The target is a transcriptional regulator from Alphaproteobacteria, possibly a single domain of the full protein. Its binding site is a largely helical surface that mixes hydrophobic side chains with polar and acidic ones.

Target sequence: MATEIAEIGDKGSAVDQVVDAIRRLMRERDLGLGDALPSEIELAAMFSTSRNTVREAIRMLKAYGIVESRQKVGAVITDRRQQALMEQFSFALDISAESFLDIQGFRRLIEVNLSDLLFEHINDAGIVRLEAINDAMKLAPDLSDAAECDFKFHATLVGLAGNQTVSQVYGILQPLLQRLMEAGKRSRAAVDSAYDDHRDIIAALKQRDRIAYAYHMNRHLHAGLQFIQPSKEPRQI

The starting design is a 72-residue minibinder that meets this site with two helices.

Starting sequence: SDAIALIIFEALKGAIQRKVDAGMSAARLALLRSLMAQFIGETDASPGMKEYMRTQSDPFFDRLEEEIRRRQ

Backbone model:
């Protein structure tokens, strides 16, 4: 049905124009991450449009992951566009042993082989940070919060190695990685096992023992497979 | 960057392929196809890299759609 959808865009045209104007304003004023947009009243005046049109444009920017609301500040620039999209992917992908193998293989290639970069850049503050995240994971009130801490542990570890490309990839993939970690933490026993694995990894970092680090990280990343195995097919529509 | 975009693109393809192998509805695959098209359009990559990803994405999804049809 080649439905007459083409006409719908005109009703959103004013809002779309304000979205574009706000993006131009960001460039013209060199506004970056953490900077606040002018208020809705100011934007309405600047663009000669209604407050309602501006409010709707800001809602679209929020949905795109370009801004977020902060109390007492208003709309603040963020860069969550790819993360917002990855959240949709994470819900559309039902985590299975097969999906887990591909992503865990990627993590193994990166995280097991970080030791040289880690030892070049790691310091006592980084180790203390990793310990604090691990303790928070153990103490998390539910399994979803524990999985979020698990992601934060690994993302922090990757960040301490100092390679910004790897850090950016992990940040973009956060919703997918977090969902995989949730699948691997379906019990308090699984959380406790991950906590112990993380302690072994931290101990290897403290001792600057490259072999122990690689061994413990590799074992840790393999351990999740038994918690992920799906019931089989058939999967209903 | 092009490198980051390509890495994410390939990771998503791998995850989708594995899920289709384990069983996936046509409706869920269509949703994932739509999400991939959106990713390619919005990612921070050169027009050449985006064109490359589109040329890889369409046959990938066409093949998976046929696979699902055959299982019926």
């Amino acid at each position: 049905m080649a439905t007459e959808i083409a006409e719908i865009g005109d009703k959103g045209s004013a809002v779309d124009q304000v979205v574009d104007a706000i993006r131009r304003l960001m460039r013209e004023r060199d506004l970056g991450l953490g900077d606040a947009l002018p208020s809705e009243i100011e934007l309405a005046a600047m663009f000669s449009t209604s407050r309602n049109t501006v409010r709707e444009a800001i809602r679209m920017l929020k949905a795109y992951g370009i801004v977020e609301s902060r109390q007492k500040v208003g709309a603040v620039i963020t860069d969550r566009r790819q993360q917002a999209l990855m959240e949709q992917f994470s819900f559309a992908l039902d985590i299975s042993a097969e999906s887990f193998l591909d992503i865990q293989g990627f993590r193994r290639l990166i995280e097991v082989n970080l030791s040289d970069l880690l030892f070049e850049h790691i310091n006592d503050a980084g180790i203390v940070r990793l310990e604090a995240i691990n303790d928070a994971m153990k103490l998390a009130p539910d399994l979803s919060d524990a999985a979020e801490c698990d992601f934060k542990f690994h993302a922090t570890l990757v960040g301490l190695a100092g390679n910004q490309t790897v850090s950016q990839v992990y940040g973009i993939l956060q919703p997918l990685l977090q969902r995989l970690m949730e699948a691997g933490k379906r019990s308090r026993a699984a959380v406790d096992s991950a906590y112990d694995d993380h302690r072994d990894i931290i101990a290897a970092l403290k001792q600057r023992d490259r072999i122990a680090y690689a061994y413990h990280m590799n074992r840790h990343l393999h351990a999740g497979l038994q918690f992920i195995q799906p019931s089989k097919e058939p999967r209903q529509i | 960057s092009d490198a980051i975009a390509l890495i994410i693109f390939e990771a998503l393809k791998g995850a989708i392929q594995r899920k289709v192998d384990a069983g996936m509805s046509a409706a869920r695959l269509a949703l994932l196809r739509s999400l991939m098209a959106q990713f390619i359009g919005e990612t921070d990559a050169s027009p050449g890299m985006k064109e490359y990803m589109r040329t890889q994405s369409d046959p990938f999804f066409d093949r998976l759609e046929e696979e699902i049809r055959r299982r019926q």

All structures and outcomes here are computed rather than measured, with each substitution judged by how a predictive model rates the interface. Each mutant is made from, and compared with, the reference: the best design so far. Residues numbered above 72 belong to the target.

## Position 32

Changing leucine 32 to tryptophan is predicted to destabilize the complex severely. Leu32, on the binder's second helix, nestles against the target's Phe89, Ala92 and Leu93. The mutant cannot be placed reliably, which suggests that the indole ring is too bulky for this spot.

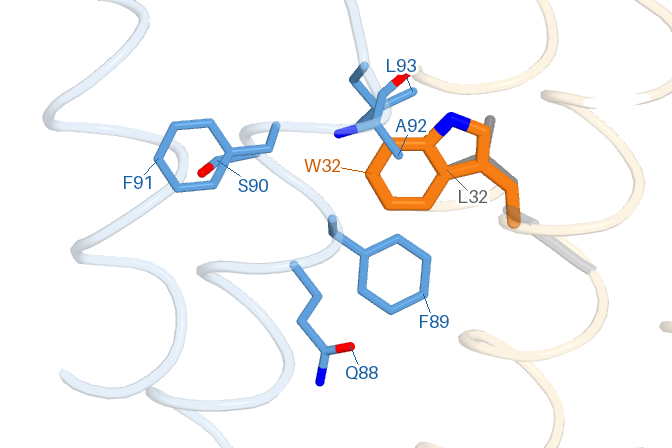
Leucine 32 (gray) to tryptophan (orange), overlaid on the reference pose, with target Phe89, Ala92 and Leu93 (blue). Here and below, any dashes link polar atoms that lie close in one sampled model; the discussion ignores those that don't recur across predictions.

## Positions 8 and 28

Isoleucine 8 to valine with arginine 28 to lysine comes out level, so the reference stays. On the first helix, the shorter Val8 keeps target Ile172 but loses Met86 and Leu173, while Lys28 touches Ala92 as arginine did. New contacts from binder Ile7 and Arg18 may offset the loss.

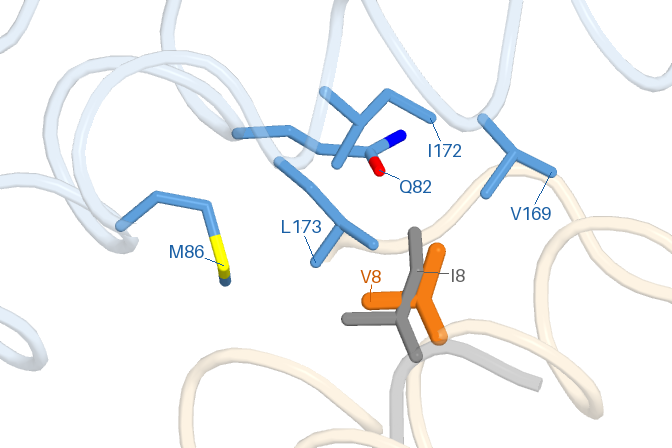
Isoleucine 8 to valine, with target Met86, Ile172 and Leu173.

## Positions 35 and 43

Leucine 35 to methionine with threonine 43 to tyrosine falls far behind in the prediction. Leu35 lies against target Leu85, Gln88 and Phe89, and the loop residue Thr43 hydrogen-bonds to Gln82. The mutant's position is uncertain, and either disturbed packing or a lost hydrogen bond could be responsible.

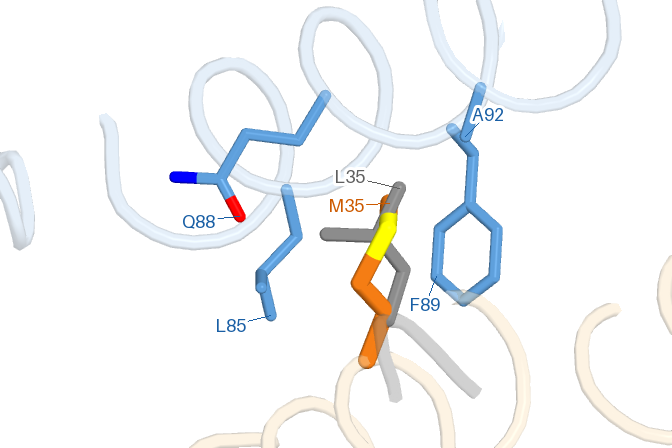
Leucine 35 to methionine, with target Leu85, Gln88 and Phe89.

## Position 18

Arginine 18 to histidine leaves predicted stability about the same and is not kept. A salt bridge from the first helix to target Asp102 gives way to contact with Ser99, so that charge pair appears dispensable.

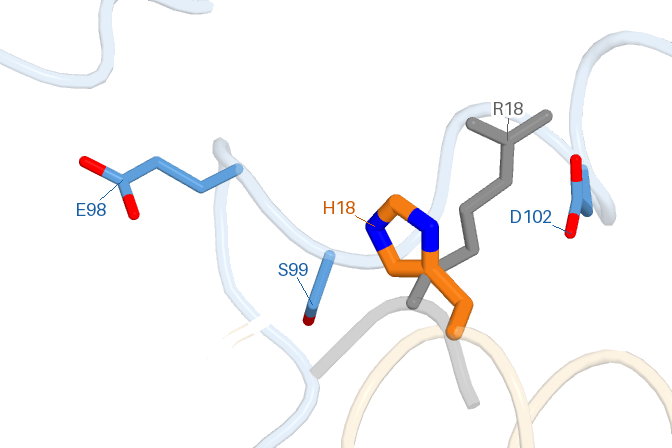
Arginine 18 to histidine, with target Glu98, Ser99 and Asp102.

## Positions 32 and 35

Together, leucine 32 to tyrosine and leucine 35 to methionine are predicted to destabilize the complex greatly. Both leucines press on target Phe89, and no convincing arrangement emerges without them. Tyrosine may crowd the patch, though methionine could share the blame.

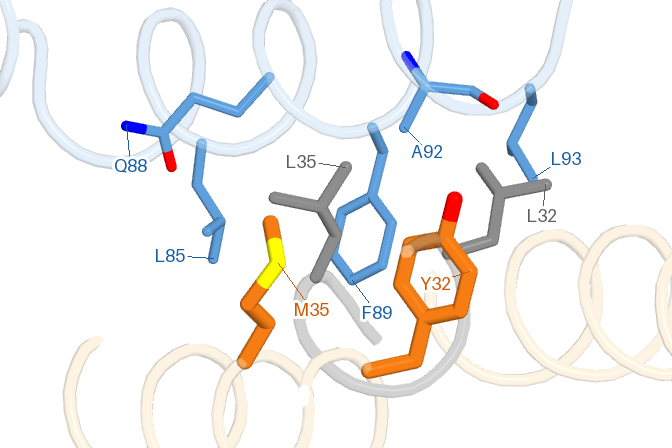
Leucine 32 to tyrosine and leucine 35 to methionine, with target Leu85, Phe89 and Leu93.

## Positions 7 and 32

Isoleucine 7 to glycine with leucine 32 to phenylalanine comes out behind. Ile7 has no consistent target partner, but glycine can loosen a helix, and phenylalanine may fit poorly beside target Phe89. The modelled complex is too uncertain to separate these possibilities.

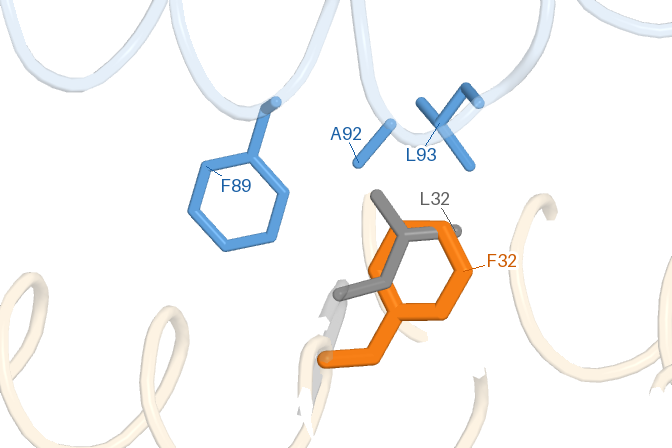
Leucine 32 to phenylalanine, with target Phe89, Ala92 and Leu93.

## Positions 16 and 19

The prediction puts isoleucine 16 to arginine with lysine 19 to glutamate far behind. In the reference, Ile16 grazes target Phe89 and Leu93, and Lys19 just reaches Asp94. The mutant has no dependable placement, perhaps because it brings a charge to a hydrophobic patch and an acid toward another acid.

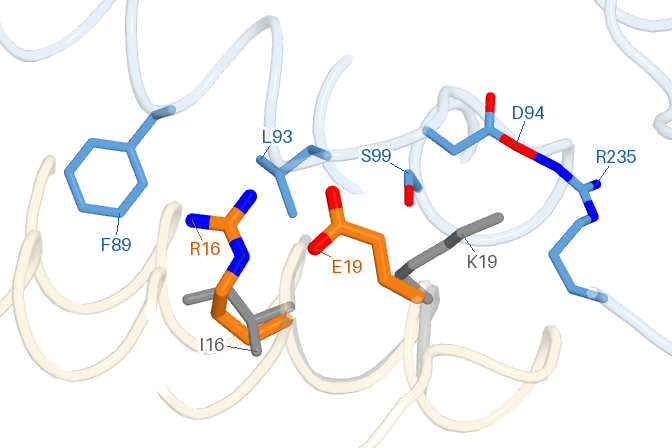
Isoleucine 16 to arginine and lysine 19 to glutamate, overlaid on the reference pose, with target Phe89, Leu93 and Asp94.

## Positions 21 and 28

Aspartate 21 to glutamate with arginine 28 to glutamate ties with the reference, which stays. Position 21 has no regular target partner in either form. Glu28 gives up target Ala92 and only brushes Ile237, while binder Ile7 picks up Val169. A positive charge at 28 therefore seems optional.

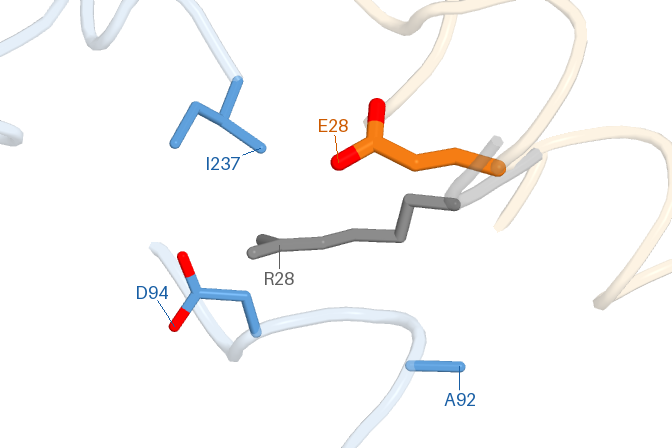
Arginine 28 to glutamate, with target Ala92, Asp94 and Ile237.

## Positions 16 and 19

Isoleucine 16 to tryptophan with lysine 19 to tryptophan is predicted to be strongly destabilizing. The original residues touch target Phe89, Leu93 and Asp94 only lightly, yet the mutant finds no clear seat. Light contact need not mean there is room for two large rings.

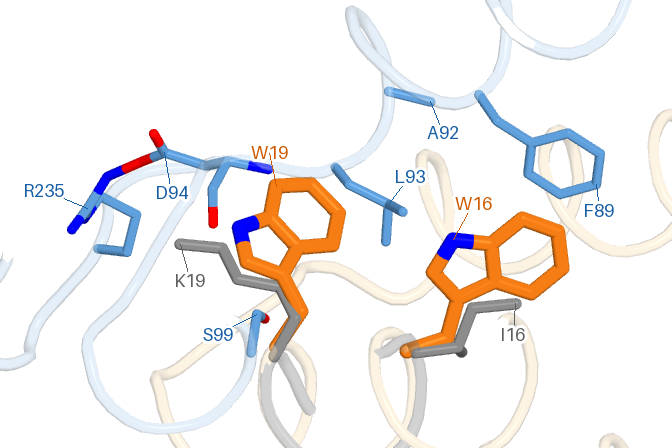
Isoleucine 16 and lysine 19 to tryptophan, overlaid on the reference pose, with target Phe89, Leu93 and Asp94.

## Positions 4 and 42

Isoleucine 4 to valine with glutamate 42 to isoleucine is predicted to stabilize the complex, and this mutant becomes the reference. Val4 retains target Thr165, Gln168 and Val169. At the end of the second helix, where glutamate had no lasting contact, Ile42 meets Arg81, Gln82 and Leu85. Binder Ile7 and Ile8 also gain Val169, while Phe39 loses Leu85. The added hydrophobic packing at 42 is a plausible cause, but neither substitution is tested alone.

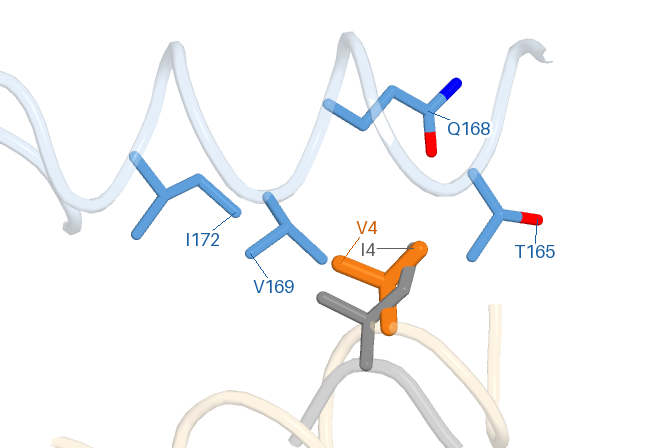
Isoleucine 4 to valine, with target Thr165, Gln168 and Val169.

## Positions 32 and 36

Leucine 32 to phenylalanine with methionine 36 to leucine comes out far behind. Phe32 keeps leucine's partners, and Leu36 sits more firmly on target Phe89 than methionine did. However, binder Ala22, Leu31 and Phe39 lose target Glu98, Ala92 and Met86, respectively. A local fit may come at the expense of packing elsewhere.

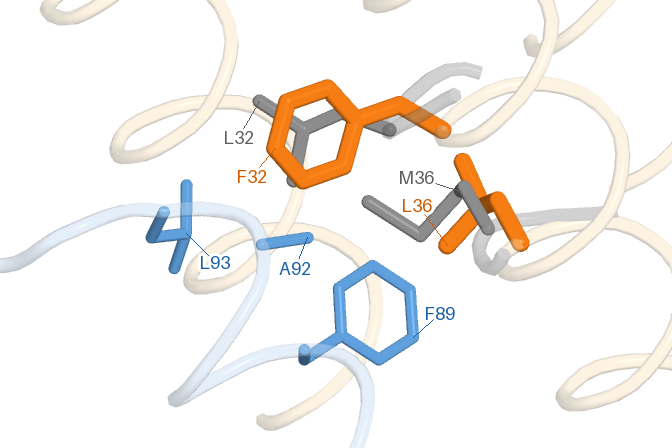
Leucine 32 to phenylalanine and methionine 36 to leucine, with target Phe89, Ala92 and Leu93.

## Positions 8 and 19

A large predicted destabilization follows isoleucine 8 to lysine with lysine 19 to arginine. Ile8 sits among target Val169, Ile172 and Leu173, and Lys19 rests on Leu93. Burying a charge at 8 would probably be costly, although the mutant's placement is unresolved and arginine may contribute.

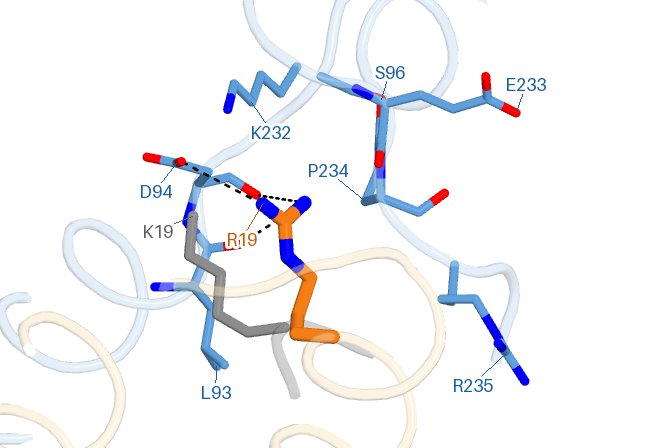
Lysine 19 to arginine, with target Leu93, Asp94 and Ser96.

## Positions 18 and 32

Arginine 18 to glutamine with leucine 32 to methionine trails the reference in the prediction. The hydrogen bond from position 18 moves from the backbone of target Glu98 to that of Ser99, and contact with Asp102 disappears. Met32 keeps leucine's partners, while binder Ala22 loses Glu98. Either the shift at 18 or methionine's greater flexibility could matter.

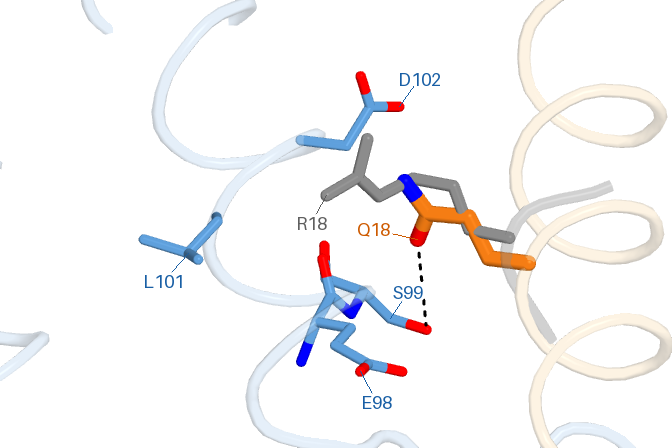
Arginine 18 to glutamine, with target Glu98, Ser99 and Asp102.

## Positions 8 and 20

Isoleucine 8 to valine with valine 20 to alanine comes out ahead in the prediction, and both are carried forward. Val8 holds target Val169 and Ile172 but releases Leu173, position 20 has no steady partner before or after, and binder Ala15 gains Leu93. These contacts do not clearly explain the gain, and Val8 was also part of an earlier tie.

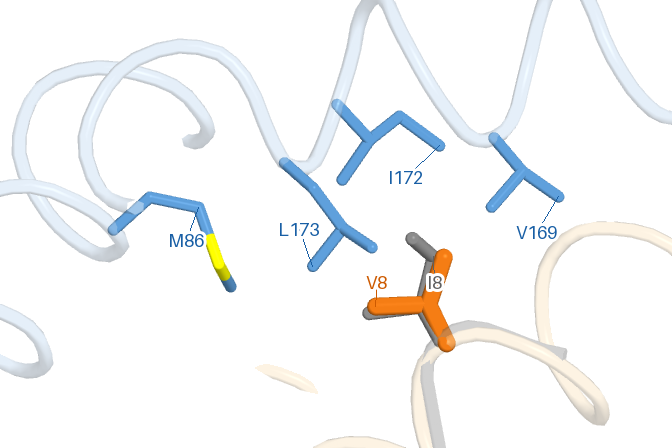
Isoleucine 8 to valine, with target Val169, Ile172 and Leu173.

## Positions 32 and 37

Leucine 32 to tyrosine with alanine 37 to methionine is predicted to destabilize the complex sharply. Ala37 has no regular target contact, and the mutant yields no trustworthy arrangement. Suspicion again falls on an aromatic ring crowding target Phe89, Ala92 and Leu93.

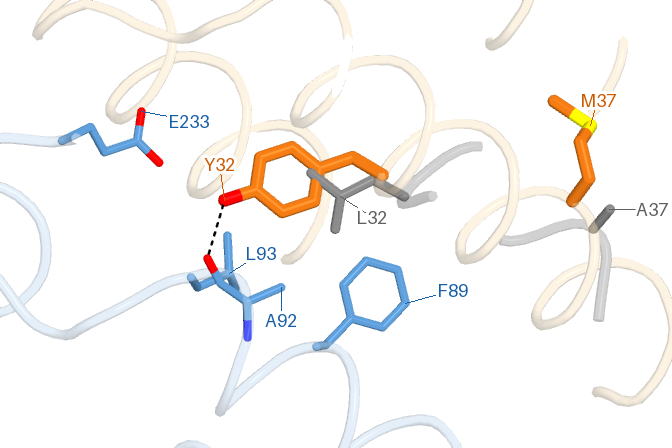
Leucine 32 to tyrosine and alanine 37 to methionine, with target Phe89, Ala92 and Leu93.

## Positions 15 and 41

Alanine 15 to leucine with glycine 41 to glutamate comes out even and is set aside. Leu15 extends beyond target Leu93 to Ile103 and Leu176, while position 41 remains unengaged. More contact does not guarantee greater predicted stability.

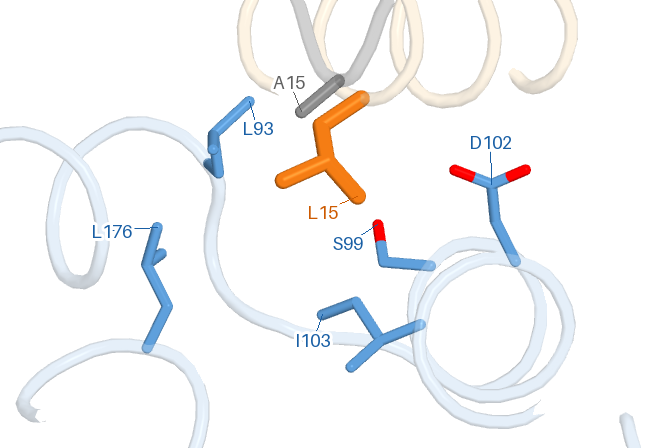
Alanine 15 to leucine, with target Leu93, Ile103 and Leu176.

## Position 11

Alanine 11 to phenylalanine is predicted to stabilize the complex and joins the reference. Alanine made no sustained contact, whereas the ring reaches from the first helix to target Ile103, Phe106 and Leu173. Binder Arg18 gains Glu98 and loses its salt bridge to Asp102. This substitution acts alone, so it earns the credit, probably for covering hydrophobic surface beyond a methyl group's reach.

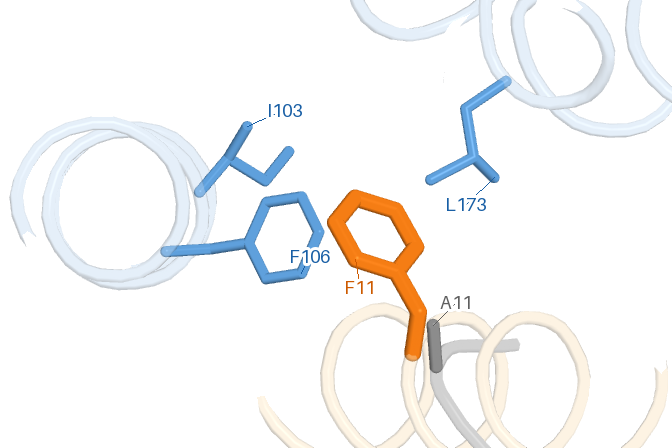
Alanine 11 to phenylalanine, with target Ile103, Phe106 and Leu173.

## Positions 11 and 43

Phenylalanine 11 to glycine with threonine 43 to serine falls behind in the prediction. The ring's packing dwindles to a faint touch on target Ile103, and Ser43 lacks threonine's hydrogen bond to Gln82. Both losses may count.

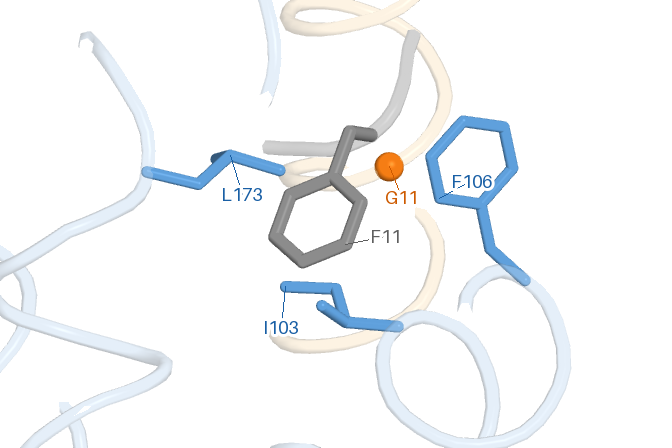
Phenylalanine 11 to glycine, with target Ile103, Phe106 and Leu173.

## The resulting design

The best design carries isoleucine 4 to valine, isoleucine 8 to valine, alanine 11 to phenylalanine, valine 20 to alanine and glutamate 42 to isoleucine. It comes out far ahead of the start, with a confidently predicted interface.

Final sequence: SDAVALIVFEFLKGAIQRKADAGMSAARLALLRSLMAQFIGITDASPGMKEYMRTQSDPFFDRLEEEIRRRQ

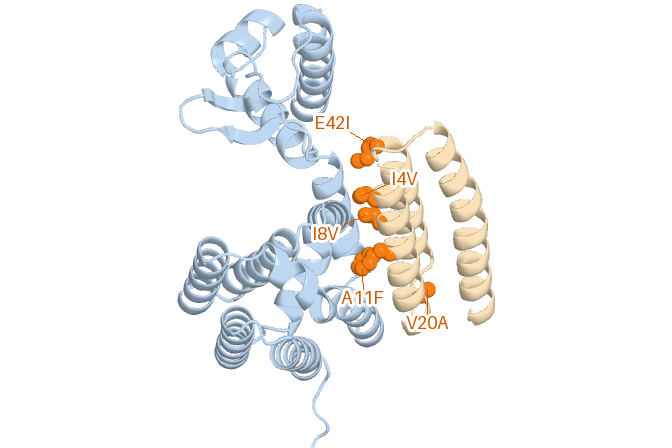
The whole final complex, with the target pale blue, the binder pale orange and the substituted side chains as orange spheres.

Against this target, the predictions favor a closely fitted hydrophobic face spread over two helices. On the first, valines suffice at 4 and 8, beside target Val169 and Ile172. Binder Leu12 meets Met86 and Phe89, and a phenylalanine at 11 covers Ile103, Phe106 and Leu173. On the second, leucines at 32 and 35 flank target Phe89, while Phe39 and Ile42 extend the packing toward Gln82, which hydrogen-bonds to binder Thr43. Positions 18 and 28 can tolerate losing their positive charge.

The predictions argue most consistently for keeping leucine at 32, since every mutant with an aromatic residue or methionine there falls behind. On the weaker evidence of paired substitutions, they also discourage a charge at 8, glycine at 11, methionine at 35, and replacing Ile16, Lys19 or Thr43.